Biochemist: The nanobody covers a mostly helical surface, with an adjoining loop, on an Hpt domain-containing protein from Anaerobiospirillum. Numbering runs sequentially along each chain, without an antibody scheme.

The target: MTLTELQGVIEIDVAGSLARFSNFEPMYLKYLKRFITEPTYDALVSAMEAQDYKGIESSAHTLKGIAGNLGLVALYRDFNDIVQTVRAGKNEEAMAMCKAIAPKVQQTREAIAQLD

The starting binder: EVQLVESGGGVVQPGRSLRLSCAASGFTLSDYDMHWVRQAPGKGLEWIGNIARGGSTDYNPSLKSLVTISRDDSTNTLYLQMNSLRAEDTAIYYCARLNLNHYQYDNGEPISISWGKGTLVTVSS

Structural biologist: Every structure and effect here is predicted, with no binding measurements involved. Each design builds on the best so far, the template.

Biochemist: Binder Ile111, in CDR3, touches target Arg20, Phe21 and Asn69. I need predicted binding at least as good as the template's. Does Ile111Ala clear that bar?

Structural biologist: Yes, and the prediction surpasses it, so Ala111 stays. It loses Arg20 but keeps Phe21 and the backbone hydrogen bond to Asn69, suggesting bulk is unnecessary here.

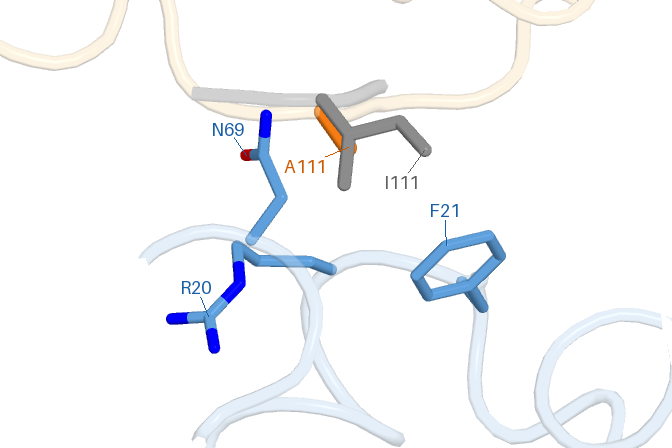
Ile111Ala, old side chain gray and new orange, with target Arg20, Phe21 and Asn69 in blue. Dashes in these pictures mark polar contacts in a single prediction; a bond that most other predictions lack is treated as absent in the text.

Biochemist: CDR3's Leu100 lies against target Tyr31 and Asn69. Does Leu100Phe compromise recognition?

Structural biologist: No, predicted recognition improves, and Phe100 joins the template. It meets target Phe21, Asn69 and Leu70, while binder His102 gains target Thr62. The ring probably fills this largely hydrophobic patch better.

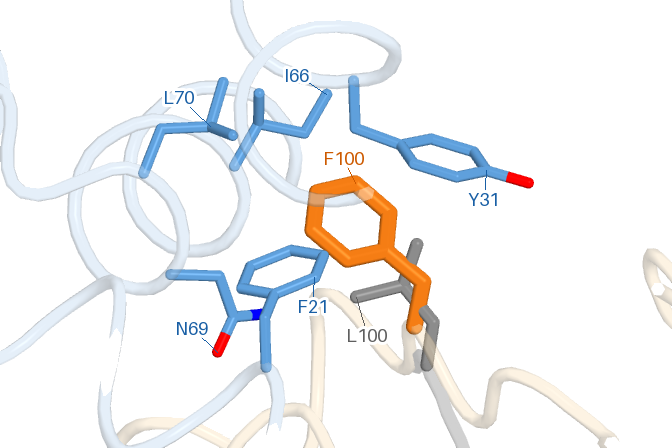
Leu100Phe with target Phe21, Tyr31, Ile66, Asn69 and Leu70.

Biochemist: In CDR3, Leu98 touches target Phe21 and Tyr31, while Asp106 salt-bridges target Lys64 and hydrogen-bonds Tyr76. Does Leu98His with Asp106Gln make a stronger binder or a weaker one?

Structural biologist: A far weaker one, by prediction. No reliable pose emerges, so contacts cannot explain it, and neither substitution can be blamed alone.

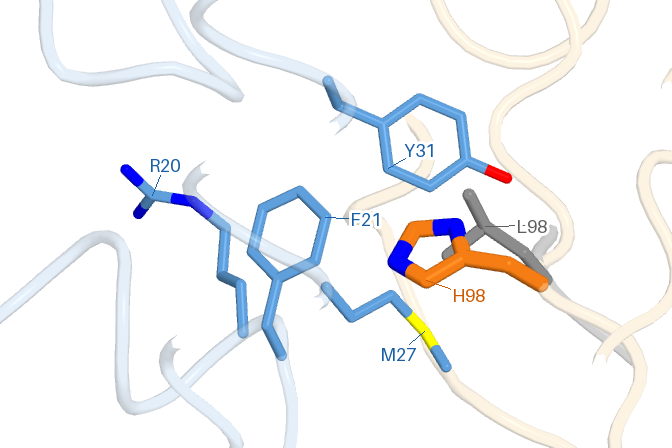
Leu98His with target Arg20, Phe21, Met27 and Tyr31.

Biochemist: CDR1's His35 touches target Met27, Lys30 and Tyr31, hydrogen-bonding the tyrosine; CDR3's Ser112 grazes target Arg20. Does His35Leu with Ser112Tyr at least match the template?

Structural biologist: No, it is predicted to fall far short. Leu35 retains only Met27, Tyr112 still just brushes Arg20, and binder Trp47 and Ile113 shift contacts. The lost hydrogen bond may matter, though the substitutions are not separated.

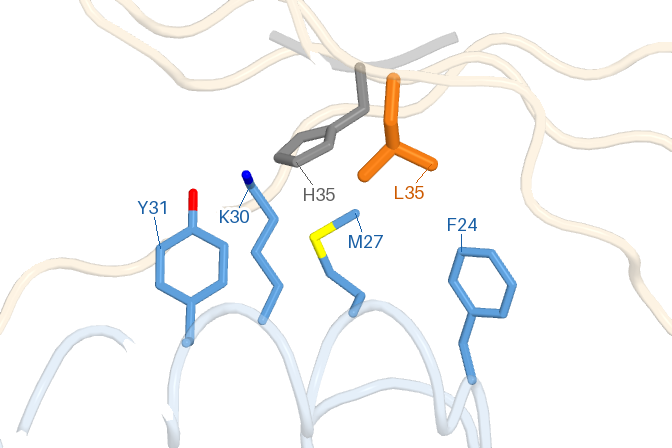
His35Leu with target Phe24, Met27, Lys30 and Tyr31.

Biochemist: CDR3's Ile113 rests on target Phe21 and Met27. Does Ile113Val impair recognition?

Structural biologist: No, modelled recognition improves, and Val113 is carried forward. It keeps Phe21 and trades Met27 for the target's loop residue Ser22. A shorter branched side chain may settle more easily here.

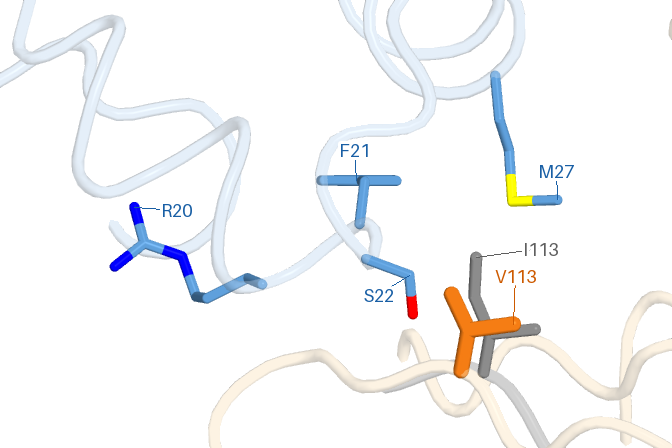
Ile113Val with target Arg20, Phe21, Ser22 and Met27.

Biochemist: CDR1's Asp33 lies against target Tyr31, hydrogen-bonds it and salt-bridges Arg34. Is the Asp33Tyr design stronger or weaker?

Structural biologist: Much weaker in the prediction. Tyr33 touches Tyr31 and hydrogen-bonds Arg34, but both original polar links disappear. Binder Asn50 also loses its hydrogen bond to target Lys30, although binder Trp115 gains target Phe24. A neutral ring seems a poor substitute for the compact carboxylate.

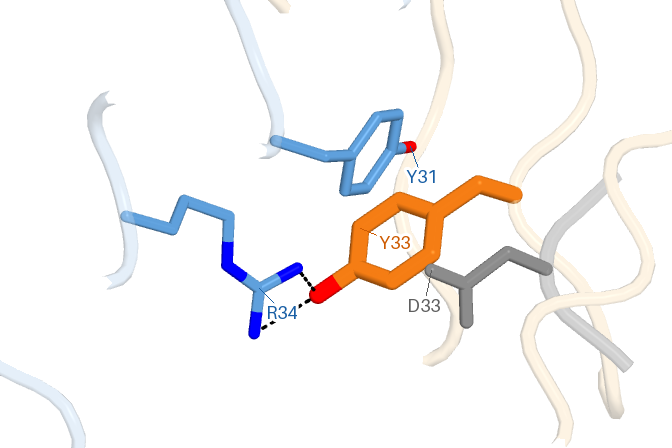
Asp33Tyr with target Tyr31 and Arg34.

Biochemist: Binder Leu98 now contacts target Phe21, Met27 and Tyr31. Does Leu98Val meet the template's standard?

Structural biologist: Yes, it is predicted to match the template, which stays unchanged. Val98 gives up Phe21, binder Val113 moves from target Ser22 to Met27, and binder Asn50 leans on target Lys30. These adjustments may offset one another.

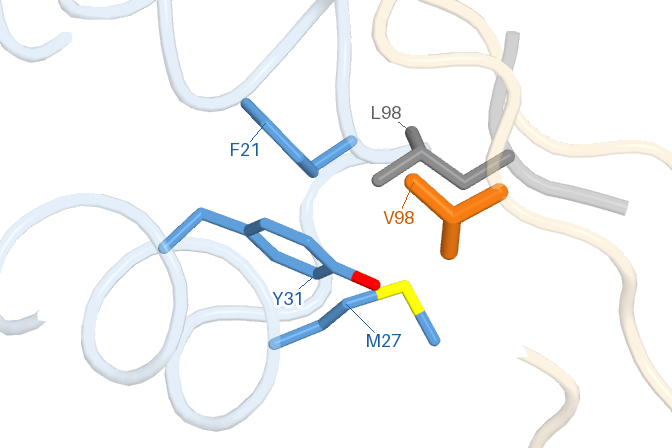
Leu98Val with target Phe21, Met27 and Tyr31.

Biochemist: Neither CDR2's Ala52 nor CDR3's Gly108 touches the target consistently. Does Ala52Trp with Gly108Tyr compromise recognition?

Structural biologist: No, predicted recognition is essentially unaffected, and the template stands. Trp52 reaches target Lys30, Tyr31 and Arg34; Tyr108 reaches target Gly65, Gly68 and Asn69. Losses perhaps cancel the gains: binder Asp33's salt bridge, Asn50's hydrogen bond and His102's contact with target Thr62 all disappear.

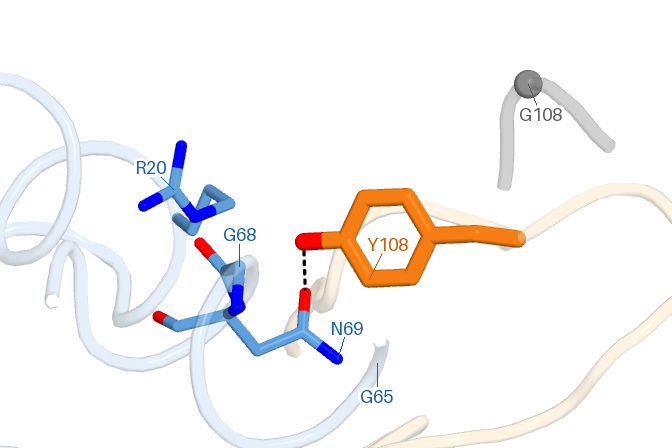
Gly108Tyr, the old binder overlaid on the new pose, with target Arg20, Gly65, Gly68 and Asn69.

Biochemist: The template's Asp33 still bonds with target Tyr31 and Arg34. Which describes Asp33Met, stronger or weaker?

Structural biologist: Far weaker, as computed. Methionine touches both, and binder Trp115 gains target Phe24, but the hydrogen bond and salt bridge vanish. Nonpolar contact from this position apparently cannot replace them.

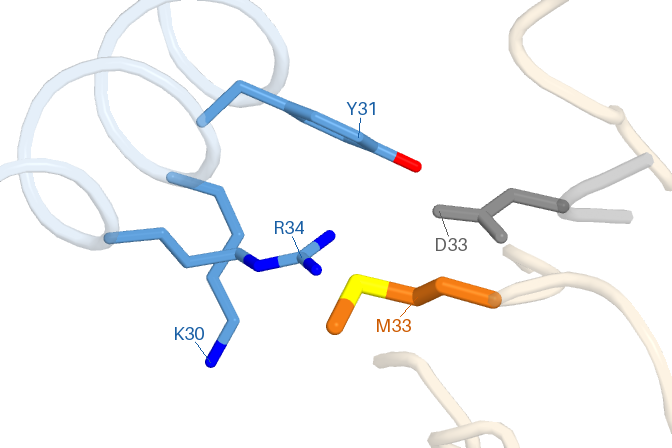
Asp33Met with target Lys30, Tyr31 and Arg34.

Biochemist: Binder Leu98 sits among target Phe21, Met27 and Tyr31. Is Leu98Phe at least as good as the template?

Structural biologist: No, its predicted binding falls short. Phe98 keeps those partners, but binder Phe100 loses target Phe21, suggesting that the rings compete for space.

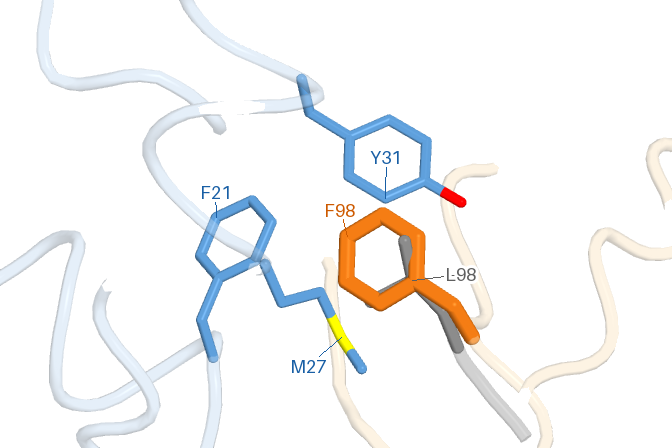
Leu98Phe with target Phe21, Met27 and Tyr31.

Biochemist: Does Asp33Ser, replacing the binder's carboxylate beside target Tyr31 and Arg34, compromise recognition?

Structural biologist: Yes, predicted recognition suffers. Ser33 hydrogen-bonds Tyr31 but loses Arg34, and binder Asn50 releases target Lys30. Keeping the Tyr31 bond may explain why serine costs less than tyrosine or methionine.

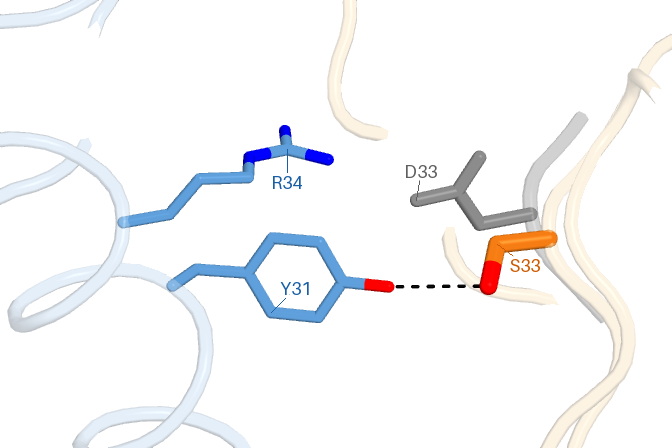
Asp33Ser with target Tyr31 and Arg34.

Biochemist: Binder Ala52 has no lasting target contact, while Leu98 meets target Phe21, Met27 and Tyr31. Is Ala52Trp with Leu98Val stronger or weaker?

Structural biologist: Stronger, by prediction, and both enter the template. Trp52 covers target Lys30, Tyr31 and Arg34, Val98 keeps Met27 and Tyr31, and binder Val113 swaps target Ser22 for Met27. Binder Asp33's salt bridge and Asn50's hydrogen bond are lost. Since Leu98Val alone is neutral, the broad indole ring probably supplies the gain, but context appears to matter, as it brings none alongside Gly108Tyr.

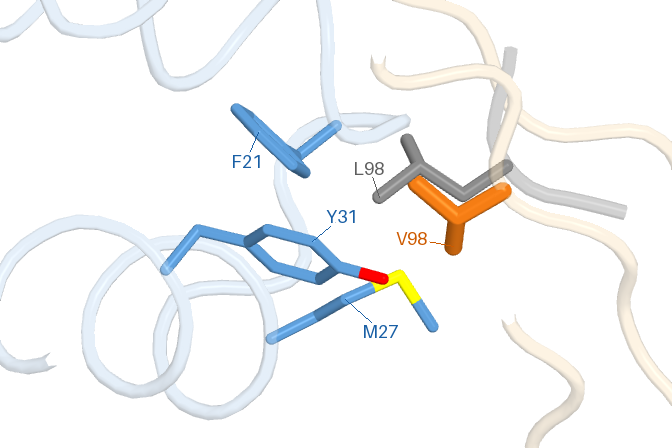
Leu98Val with target Phe21, Met27 and Tyr31.

Biochemist: Binder Asp106 forms a salt bridge with target Lys64. Does Asp106Thr clear the new template's bar?

Structural biologist: Yes, it is predicted to draw level, so the template keeps Asp106. Threonine touches target His61 instead, suggesting that this salt bridge is replaceable.

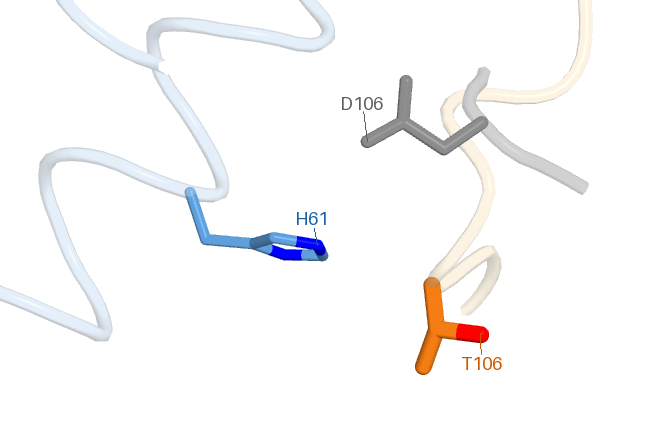
Asp106Thr, the old binder overlaid on the new pose, with target His61.

Biochemist: Binder Val98 touches target Met27 and Tyr31. Does Val98Met harm recognition?

Structural biologist: No, computed recognition is about the same, and Val98 stays. Met98 contacts target Phe21 and Tyr31, binder Tyr103 hydrogen-bonds target Thr62, and binder Val113 regains target Ser22. Flexible methionine probably adapts to this space.

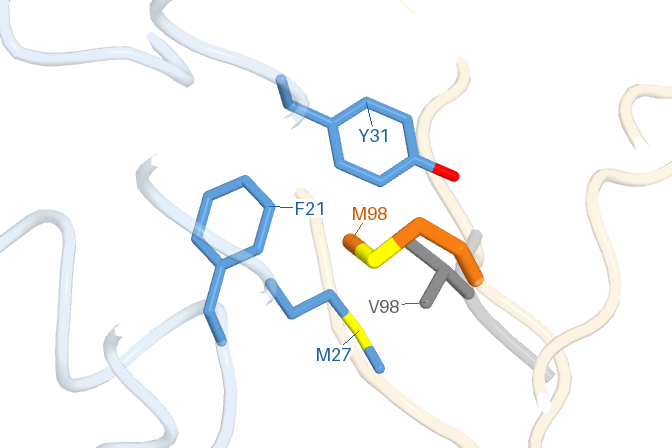
Val98Met with target Phe21, Met27 and Tyr31.

Biochemist: Binder Ser112 only skims target Arg20. Does Ser112Asp make a stronger binder or a weaker one?

Structural biologist: Neither; it is expected to bind equivalently, leaving the template unchanged. Binder Asp106 gains target His61, but Asp112 hardly reaches Arg20, so the opposite charges apparently contribute little.

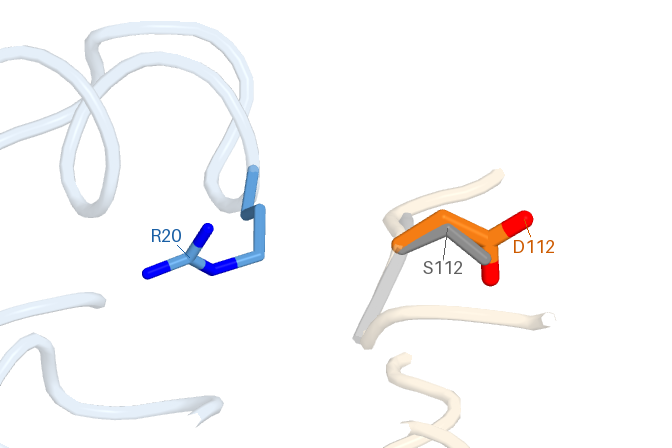
Ser112Asp with target Arg20.

Biochemist: Which design is best overall?

Structural biologist: The one carrying Ala52Trp, Leu98Val, Leu100Phe, Ile111Ala and Ile113Val. It is predicted to bind far better than the start, with a confidently modelled interface.

Its sequence: EVQLVESGGGVVQPGRSLRLSCAASGFTLSDYDMHWVRQAPGKGLEWIGNIWRGGSTDYNPSLKSLVTISRDDSTNTLYLQMNSLRAEDTAIYYCARVNFNHYQYDNGEPASVSWGKGTLVTVSS

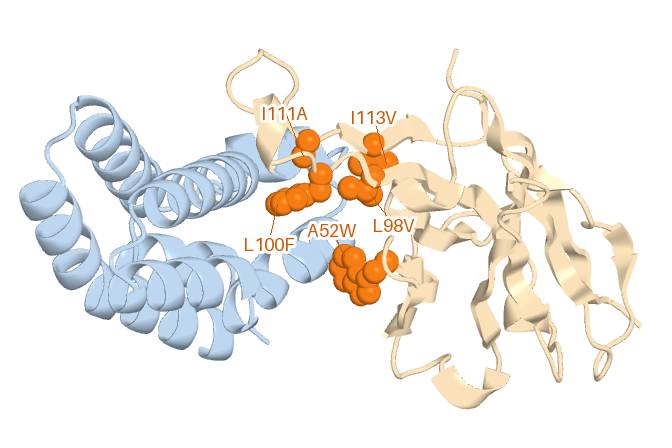
The whole final complex, target pale blue and binder pale orange, with side chains that differ from the start as orange spheres.

Biochemist: What does this target want from a binder?

Structural biologist: The predictions favor hydrogen bonds to target Tyr31 from binder Asp33 and His35, surrounded by well-fitted hydrophobic side chains. On the binder, that means phenylalanine at 100, tryptophan at 52 paired with valine or methionine at 98, and small residues at 111 and 113. Framework Val37, Leu45 and Trp47 cover target Phe24, and binder Asp58 pairs with target Lys30, though no design varies them. Binder positions 106 and 112 each tolerate a change of charge.

The predictions disfavor replacing binder Asp33, especially with bulky residues that lose the Tyr31 hydrogen bond, and crowding position 98 with phenylalanine. His35Leu and Leu98His also warrant caution, although each appears only alongside another substitution.